Changing side chains in a minibinder for a Listeria booriae protein

The target is a ClpX-type ZB domain-containing protein from Listeria booriae.

Target sequence: MNNEIVSLYESFNKDGLALFTNKLIWFINKHKQIFSKFVFEDTLNEIKKFDAADFYLGTSEDNLEEVISSYSKQMKNATEERICYNVIHLIWDITTFMTQEVCPSCQDENLKIASSVDKTKIYKVCDNCLFTLLDNIFIDRPQEMIPATKEQVNDTEIR

Starting binder sequence: RSYFRRRLLFFLYFFLFFFLSKNGLSVTAREAREIVKEFIALVDDDEDDVFERFRRYLEDYFNR

Modelled complex:
């Protein structure tokens, strides 16, 4: 597990964002029994079906290459739990569309477009303070969210 | 600092929501933020077992 994710991360610059994302999804599928210990089962079931082509790929990090290089070093001796959360964070950061709307609650981050696990609801959410909108109405953040697809993002007025 | 804090925040929020669900607990988003913020103030950045320490912190928090 450790050497495998390190090798995957070390290839990021060669692979580019789309291939790297699909390699992360493949890694999750390969190790699904381990991931199921730390990730909601319904969320994990959806992530296993992801294809990078279905998402607007990006990052909220100033330099994703440096982040992944740092993660590569940290993963050499990381626990399974730390590896799983690290991979899930990268999936979230890369596949979740970040809008240009500043969070009205904390003003420190831009809102992201997320989906309910059953894909029936589209949220705007803040990673920093958990501020969440459903249909422009403030709600408490749901415990489970997944990245919204291109199709879901396009169906909003946020573009 | 804010760069590291963002990554740690994601890890701890994800862990917290999973912990809450497994234990039949719930909190508001404000409460979740305060729990995580208080824990971050207690730990050094590069702890090998941060999730085990957070699990114990949460167990104490909800069992008092």
């Amino acid at each position: 597990m450790n050497n495998e994710i390190v090798s995957l991360y070390e290839s990021f610059n060669k692979d580019g964002l789309a291939l790297f994302t699909n390699k992360l999804i493949w890694f999750i599928n390969k190790h699904k029994q381990i991931f199921s210990k730390f990730v909601f089962e319904d969320t994990l079931n959806e992530i296993k079906k992801f294809d990078a082509a279905d998402f607007y790929l990006g990052t909220s990090e100033d330099n994703l290459e440096e982040v992944i290089s740092s993660y590569s070093k940290q993963m050499k001796n990381a626990t399974e739990e730390r590896i799983c959360y690290n991979v899930i964070h990268l999936i979230w950061d890369i596949t979740t569309f970040m809008t240009q709307e500043v969070c009205p609650s904390c003003q420190d981050e831009n809102l992201k477009i997320a989906s309910s696990v059953d894909k029936t609801k589209i949220y705007k959410v803040c990673d920093n303070c958990l501020f969440t909108l459903l249909d422009n109405i403030f709600i408490d953040r749901p415990q489970e969210m997944i990245p919204a697809t291109k199709e879901q993002v396009n169906d909003t007025e946020i573009r | 600092r804010s760069y590291f804090r963002r990554r740690l925040l994601f890890f701890l929020y994800f862990f917290l929501f999973f912990f809450l669900s497994k234990n039949g607990l719930s909190v508001t988003a404000r409460e979740a933020r305060e729990i995580v913020k208080e824990f971050i103030a207690l730990v050094d950045d590069d702890e090998d077992d941060v999730f085990e320490r957070f699990r114990r912190y949460l167990e104490d928090y909800f069992n008092r």

All structures here are computed, so every effect on binding is a prediction rather than a measurement.

Is F15W, in the binder's first helix, an upgrade on the starting design? No, it is a predicted downgrade. F15 rests against the target's Y85, whereas the tryptophan variant cannot be placed reliably on the target at all. The larger ring may not fit, though there is no dependable structure to show this. The template, meaning the best design so far and the basis of each trial, remains the starting design.

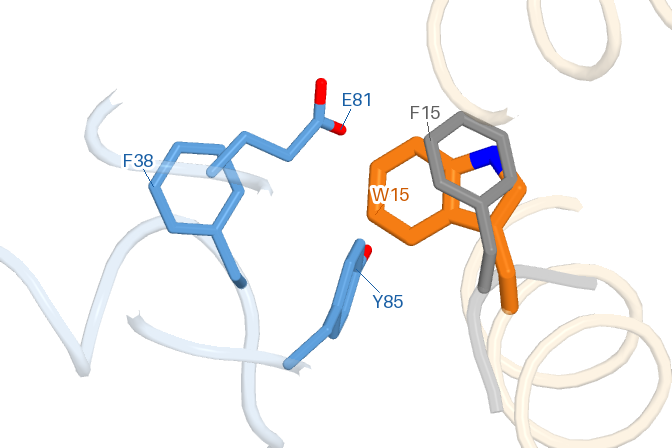
F15W beside the target's F38, E81 and Y85, with the old side chain gray, the new one orange and target residues blue, as in all the close-ups. Each close-up shows one of several predicted models, with close polar atoms joined by dashes; the text follows the consensus of the predictions, so the two can differ.

Would F17S and F18K, made together in the first helix, mature affinity? No, they erode predicted affinity. F17 lies against the target's F40, L130, R141 and Q143, while F18 covers the target stretch from K37 to F40. With both rings replaced by polar groups, no trustworthy binding position emerges. Lost nonpolar surface is a likely cause, but neither change can be blamed alone, and both are dropped.

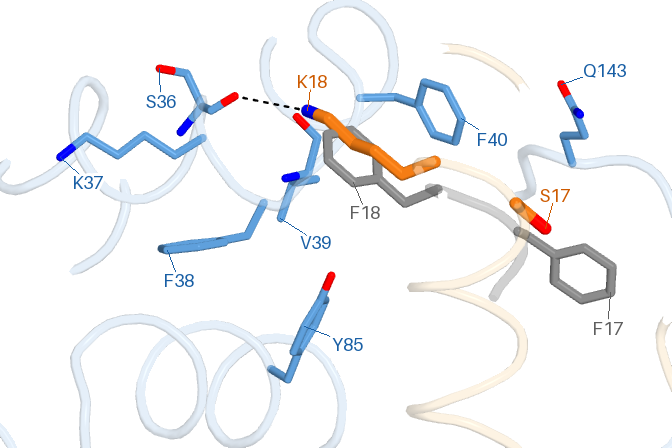
F17S and F18K with target residues S36 to F40, Y85 and Q143.

Following R6A in the first helix, how does the binder compare with the template? It is predicted to bind worse. R6 leans on the target's E109 and forms a salt bridge with it. Alanine has neither the reach nor the charge to do so, which may be why the variant's placement becomes uncertain. R6 stays.

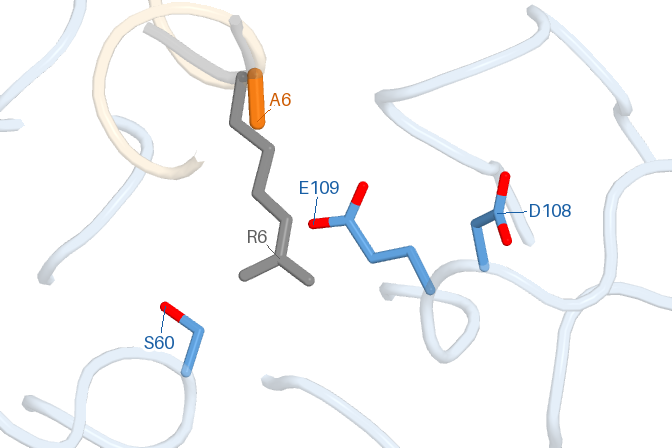
R6A near the target's S60, D108 and E109.

Would L20H, late in the first helix, make the binder worse or better? Worse, by prediction. L20 only grazes the target's Q143, yet the histidine variant has no reliable position on the target. So faint a contact does not explain the result. The template keeps its leucine.

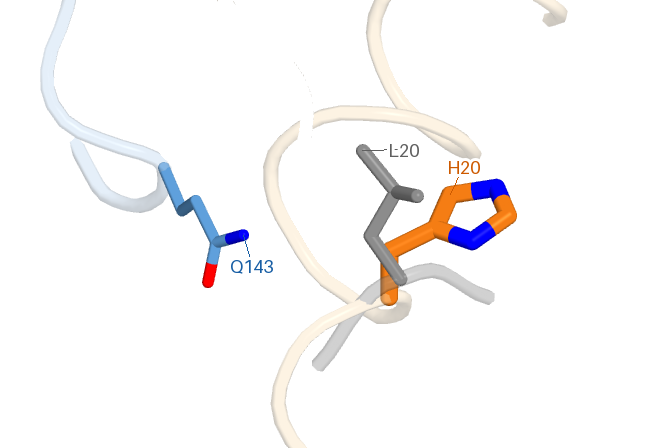
L20H and the target's Q143, with the variant superimposed on the earlier design's pose.

Is binding preserved, improved or reduced by F10K in the first helix? Predicted binding is improved. F10 sits against the target's I88, H89 and W92. Lysine still touches H89, but also reaches the target's D127 and forms a salt bridge with E109. A long, positively charged side chain seems to suit these acidic neighbors better than a ring does.

Nearby, the binder's R7 trades its packing against the target's H89 for a hydrogen bond and gains a salt bridge to the target's D93. The binder's F14 also meets H89, while its R6 and F11 lose their packing against the target's E109 and Y85, respectively. F10K enters the template.

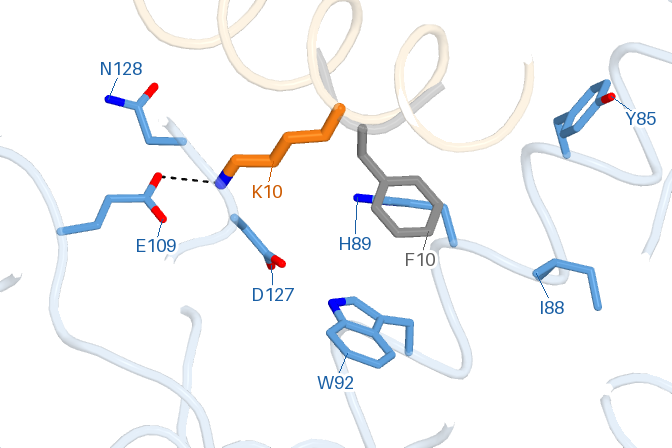
F10K among the target's Y85, I88, H89, W92, E109, D127 and N128.

If you tried A29T in the second helix, what would you anticipate? The prediction is an improvement. A29 already touches the target's L130 and hydrogen-bonds through its backbone to the target's D140. Threonine keeps both interactions, fits against D140 and adds a hydrogen bond to the backbone of the target's R141. A compact polar side chain plausibly helps by giving that backbone a partner. Elsewhere, the binder's F11 regains the target's Y85, and R7 loses its hydrogen bond to the target's H89. A29T is carried forward.

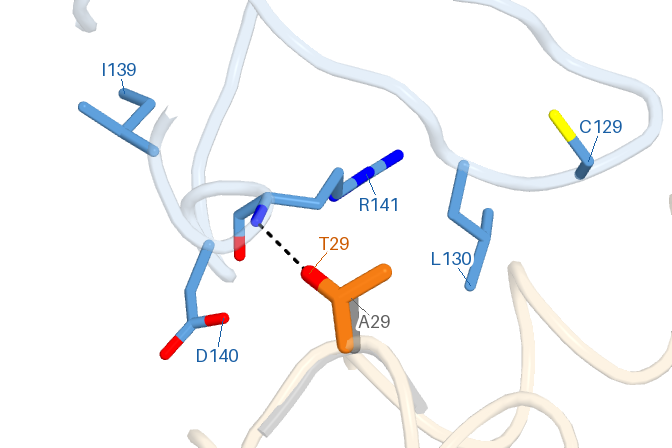
A29T beside the target's C129, L130, I139, D140 and R141.

Is A32L, a turn farther along the second helix, an upgrade? No, it is a downgrade in predicted binding. Alanine barely reaches the target's L130, while leucine makes fuller contact with it, and the binder's F11 picks up the target's Y71. These added contacts do not account for the decline. A32 is retained.

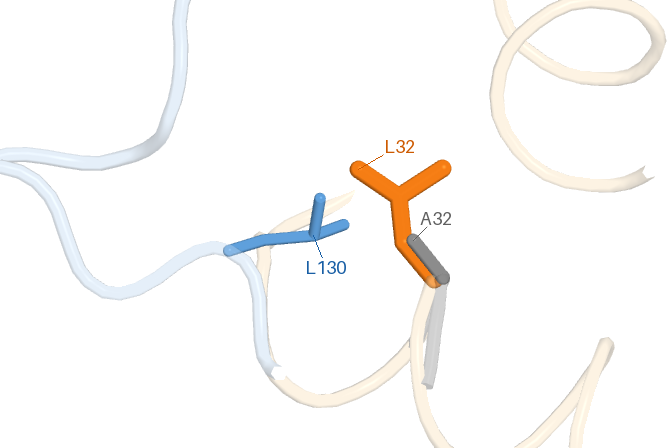
A32L next to the target's L130.

Would F18E count as an affinity-maturing change? No, predicted affinity stays about flat. In the current template, F18 lies against the target's V39, Y85 and I88. Glutamate keeps V39 and Y85 and hydrogen-bonds to the backbone of the target's F40, but gives up I88 and comes near the like charge of the target's E144. The binder's S21 gains contact with E144, while its F11 and R33 lose the target's Y85 and C129, respectively.

Gains and losses may cancel, and a ring evidently is not essential at this position in this template. F18E is not adopted.

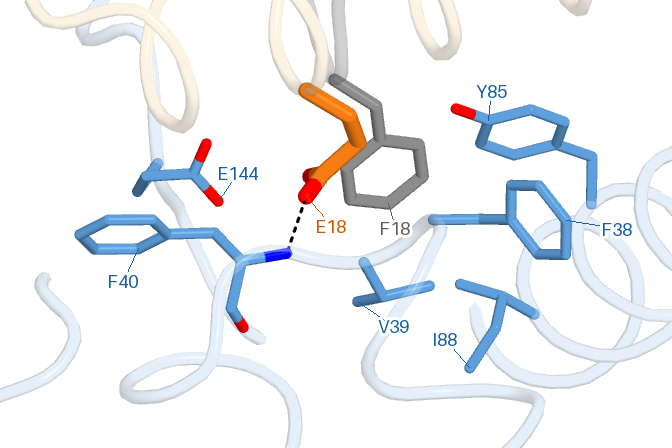
F18E with the target's F38, V39, F40, Y85, I88 and E144.

After Y13M in the first helix, how does the binder compare with the template? It is predicted to bind far worse. Both side chains touch the target's L130, and the binder's Y3 even gains contact with the target's V67, so the contacts alone do not explain the size of the drop. Flexible methionine may be a poor substitute for tyrosine's flat, rigid ring and its hydroxyl. Y13 stays.

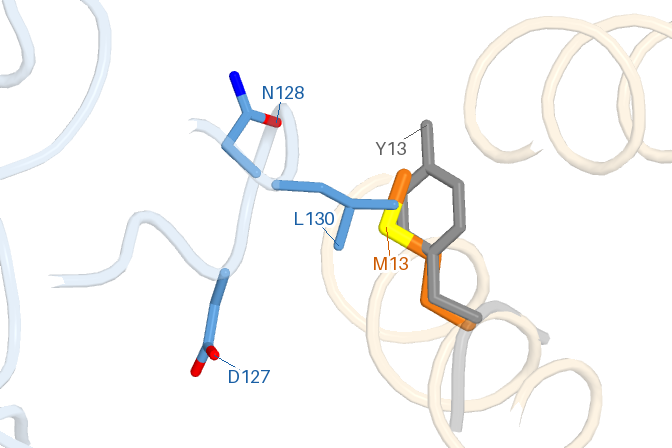
Y13M near the target's D127, N128 and L130.

Would F14V in the first helix, together with R55Q in the third, make the binder worse or better? The modeled answer is worse. F14 now spans the target's I88, H89 and W92, whereas the shorter valine touches only the target's Y85. R55 forms a salt bridge with the target's E81, and neutral glutamine finds no lasting partner. Either the lost nonpolar contact or the lost charge pair could be responsible, and neither change is kept.

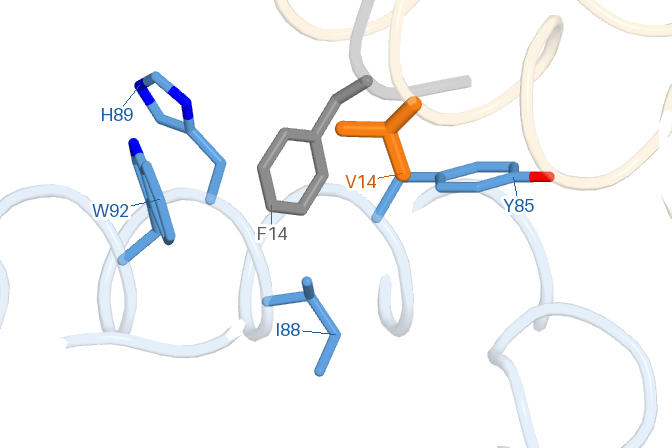
F14V with the target's Y85, I88, H89 and W92.

Is binding preserved, improved or reduced when F4E and F11A are made together in the first helix? It is predicted to improve. F4 has no consistent contact with the target, while glutamate hydrogen-bonds to the target's S70. F11 lies against the target's Y85, N86 and H89, and alanine only brushes Y85 and H89. The binder's R7 now settles against H89, and its R33 against the target's L130.

The benefit could come from the new hydrogen bond, from removing a bulky ring that hinders the helix's fit, or from both. The trial cannot separate these, and both changes join the template.

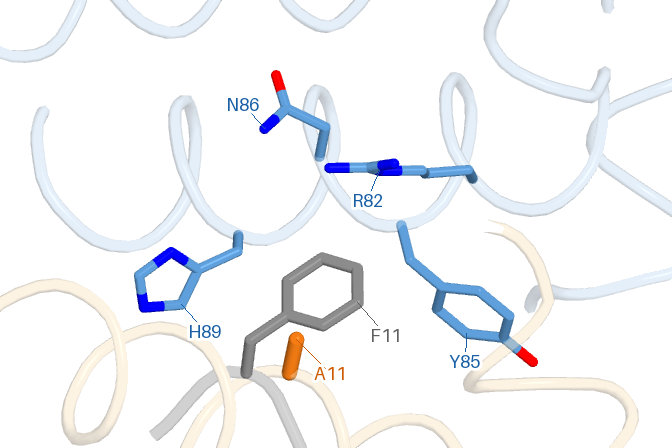
F11A beside the target's R82, Y85, N86 and H89.

What would you anticipate from S21V, toward the end of the first helix? A decline is predicted. Serine touches the target's F40, and valine extends to the target's Q143 and E144 as well. The binder's L20 and T29 gain contact with the target's Q143 and D140, respectively.

Farther away, however, R7 loses the target's H89, F18 loses the target's K37, and Y13 loses a hydrogen bond to the backbone of the target's N128. The branched side chain may nudge the helix out of its better position. S21 remains.

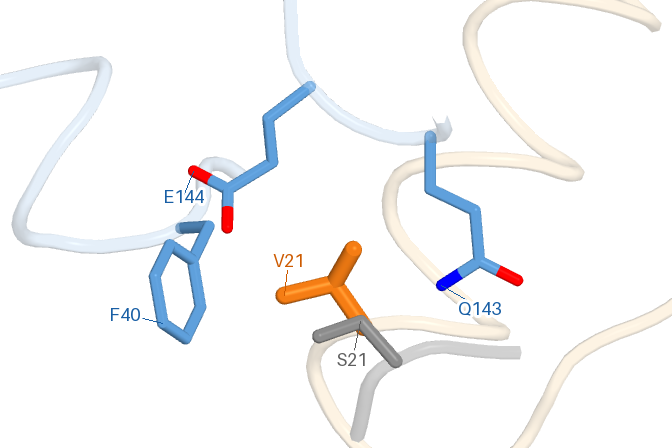
S21V with the target's F40, Q143 and E144.

Is R7I, in the first helix, an upgrade? Yes, it is a predicted upgrade. R7 stretches across the target's E61, V67, Y71 and H89 and forms a salt bridge with E61. Isoleucine keeps only Y71 and H89, whose rings plausibly suit a compact nonpolar neighbor. E61 still has a partner, because the binder's R6 takes over the salt bridge. The binder's L9 also gains the target's N128, although F14 loses the target's H89. R7I becomes part of the template.

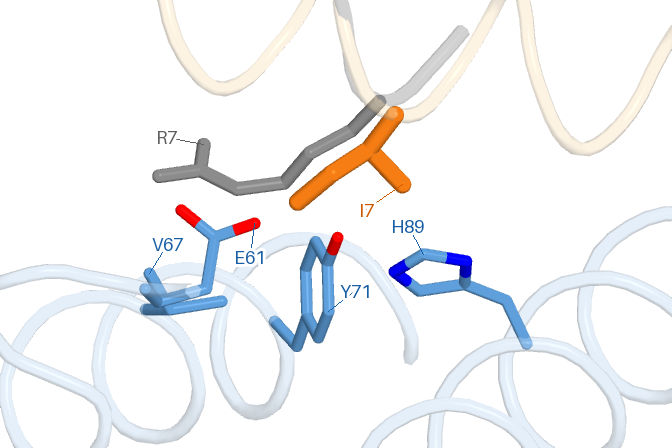
R7I among the target's E61, V67, Y71 and H89.

Would Y3L with F18L, both in the first helix, mature affinity? No, the pair erodes modeled affinity. Y3 rests on the target's V67, while leucine only skims V67 and the target's E61. F18 here covers the target's K37 through F40, and leucine keeps all of that stretch but K37. Both contacts become thinner, but since F18E was tolerated in an earlier template, the loss cannot simply be assigned to position 18. Both changes are set aside.

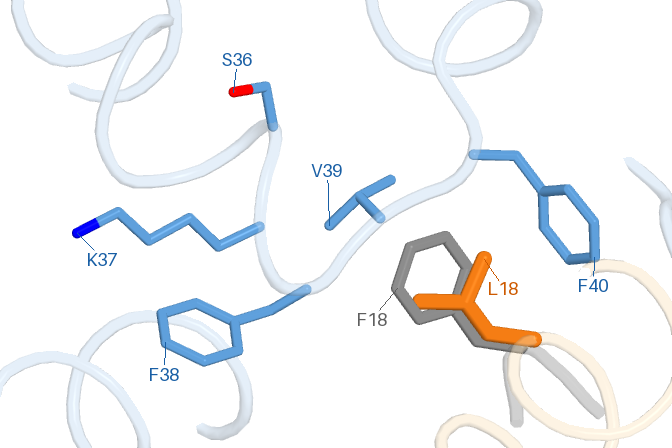
F18L beside target residues S36 to F40.

Following F14D and F15V in the first helix, how does the binder compare with the template? Its predicted binding is worse. Aspartate gives up F14's contacts with the target's I88 and W92, instead touching the target's Y85 and hydrogen-bonding to its H89. Valine, like F15, meets Y85. The binder's K10 also swaps its salt bridge with the target's E109 for bridges to D93 and D127, and approaches the positive K112 of the target.

As with F14V, the loss of I88 and W92 accompanies a decline, though both trials include a second change. The template keeps both phenylalanines.

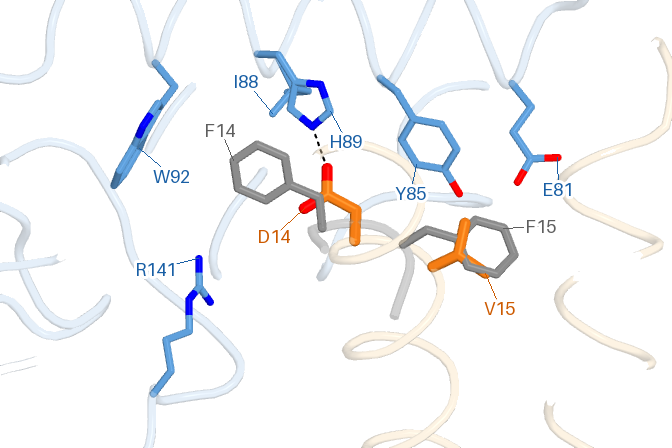
F14D and F15V with the target's E81, Y85, I88, H89, W92 and R141.

Would F51M, in the third helix, make the binder worse or better? Far worse, according to the prediction. F51 lies across the target's E81, R82 and Y85. Methionine keeps E81 and Y85 but loses R82, and a new hydrogen bond from the binder's T29 to the target's D140 does not compensate. A broad aromatic face probably covers this patch of target helix better than a narrow chain does. F51 stays.

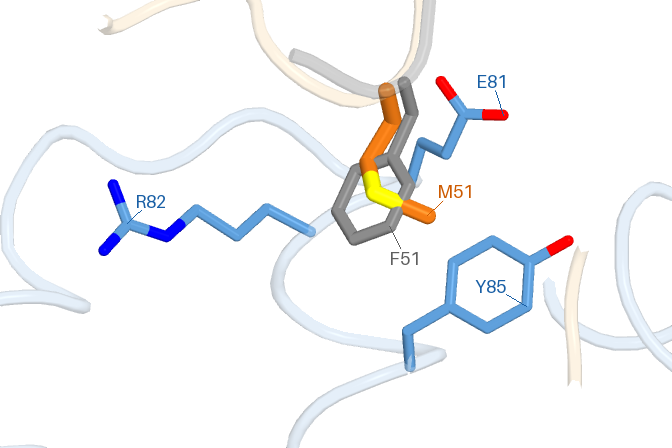
F51M against the target's E81, R82 and Y85.

Is binding preserved, improved or reduced by T29N? It is predicted to be roughly preserved. Like threonine, asparagine touches the target's L130, bonds through its backbone to the target's D140 and hydrogen-bonds to the backbone of the target's R141. It adds contact with D140 and a hydrogen bond to the L130 backbone, while the binder's Y13 loses its bond to the backbone of the target's N128. Either compact polar side chain seems to serve here, and the template keeps threonine.

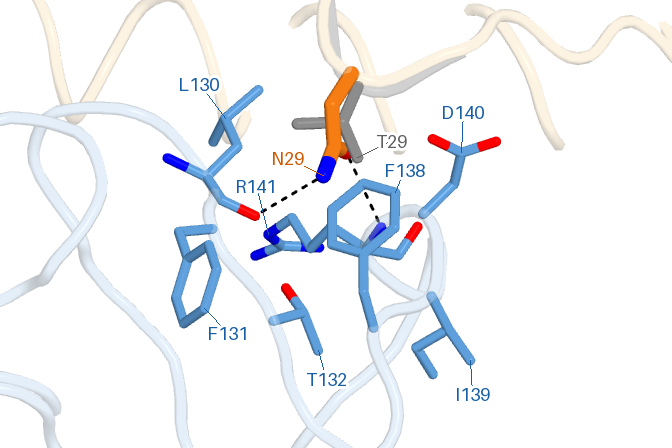
T29N with the target's L130, F131, T132 and F138 to R141.

If you tried L9R in the first helix, what would you expect? Essentially no change in predicted binding. Leucine rests against the target's N128, and arginine hydrogen-bonds to it instead. The binder's T28 gains the target's D140, but E4 loses a hydrogen bond to the target's Q74, Y13 loses its bond to the N128 backbone, and F14 loses the target's I88. These exchanges appear to balance, and L9 is retained.

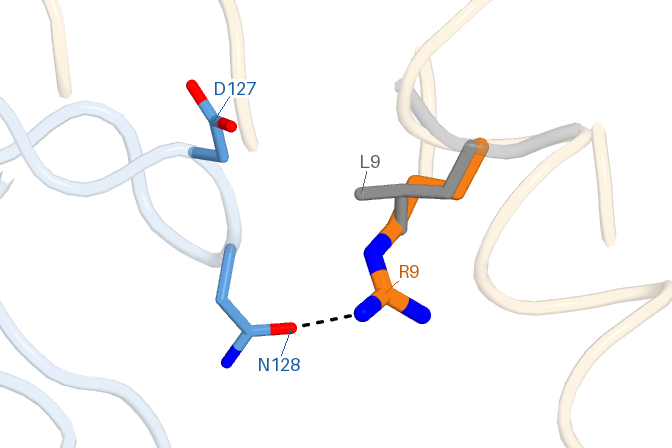
L9R near the target's D127 and N128.

Is F51I an upgrade? No, it is a large predicted downgrade. Of F51's target partners, E81, R82 and Y85, isoleucine keeps only Y85. The binder's I7 and K10 also lose the target's Y71 and H89, respectively, although Y3 gains a hydrogen bond to the target's E61. Methionine and isoleucine both lose R82 and both fare much worse, which suggests that this position needs the ring's shape as well as its nonpolar character. F51I is discarded.

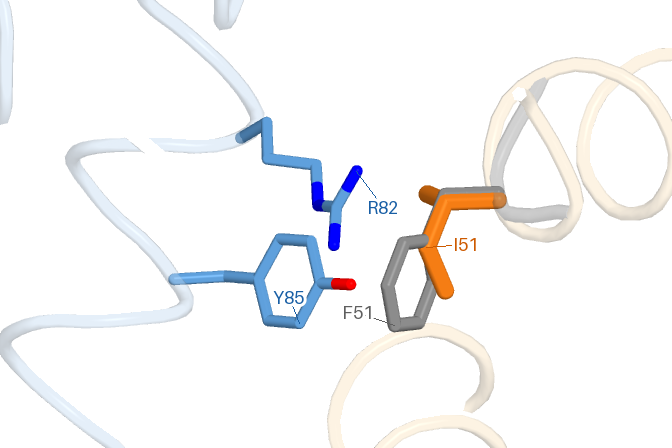
F51I with the target's R82 and Y85, the old binder superimposed on the new pose.

The best design overall carries F4E, R7I, F10K, F11A and A29T. It is predicted to bind far better than the starting design, and its interface is modeled with confidence.

Final binder sequence: RSYERRILLKALYFFLFFFLSKNGLSVTTREAREIVKEFIALVDDDEDDVFERFRRYLEDYFNR

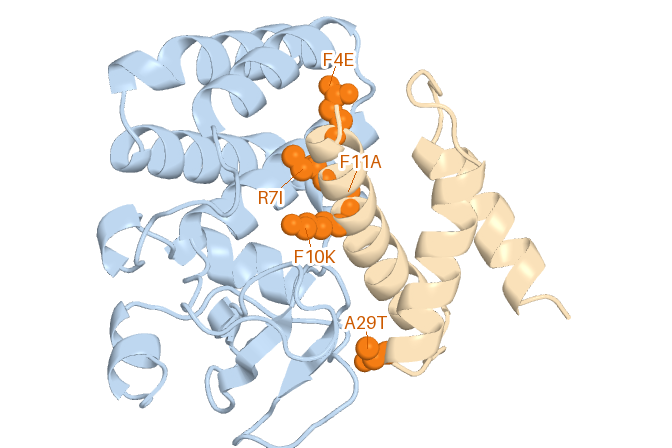
The whole final complex, with the target pale blue, the binder pale orange and the side chains that differ from the start as orange spheres.

For this target, the predictions most clearly favor aromatic side chains at two binder positions: Y13, against the target's L130 and the backbone of N128, and F51, across the target's E81, R82 and Y85. They also favor keeping F15 on the target's Y85. Paired changes give less direct support for F14 against the target's I88 and W92, F17 against its L130, R141 and Q143, Y3 against its V67, and R55 opposite its E81. The binder's F18 covers the target's K37 to F40, though glutamate is tolerated there in one template.

Around these rings, the predictions favor positive charge at binder positions 6 and 10, facing the target's E61 and E109, and isoleucine at 7, against the target's Y71 and H89. Position 29 suits threonine or asparagine, either of which can bond to the backbone of the target's R141. Glutamate at 4, reaching the target's S70 and Q74, is favored together with alanine at 11, while position 9 accepts leucine or arginine.

The predictions argue against replacing the rings at 13 or 51 with nonaromatic chains, cutting R6 back to alanine, or placing tryptophan at 15 or histidine at 20. They also favor leaving S21 and A32 small, since the larger side chains tried there touch more of the target yet weaken predicted binding.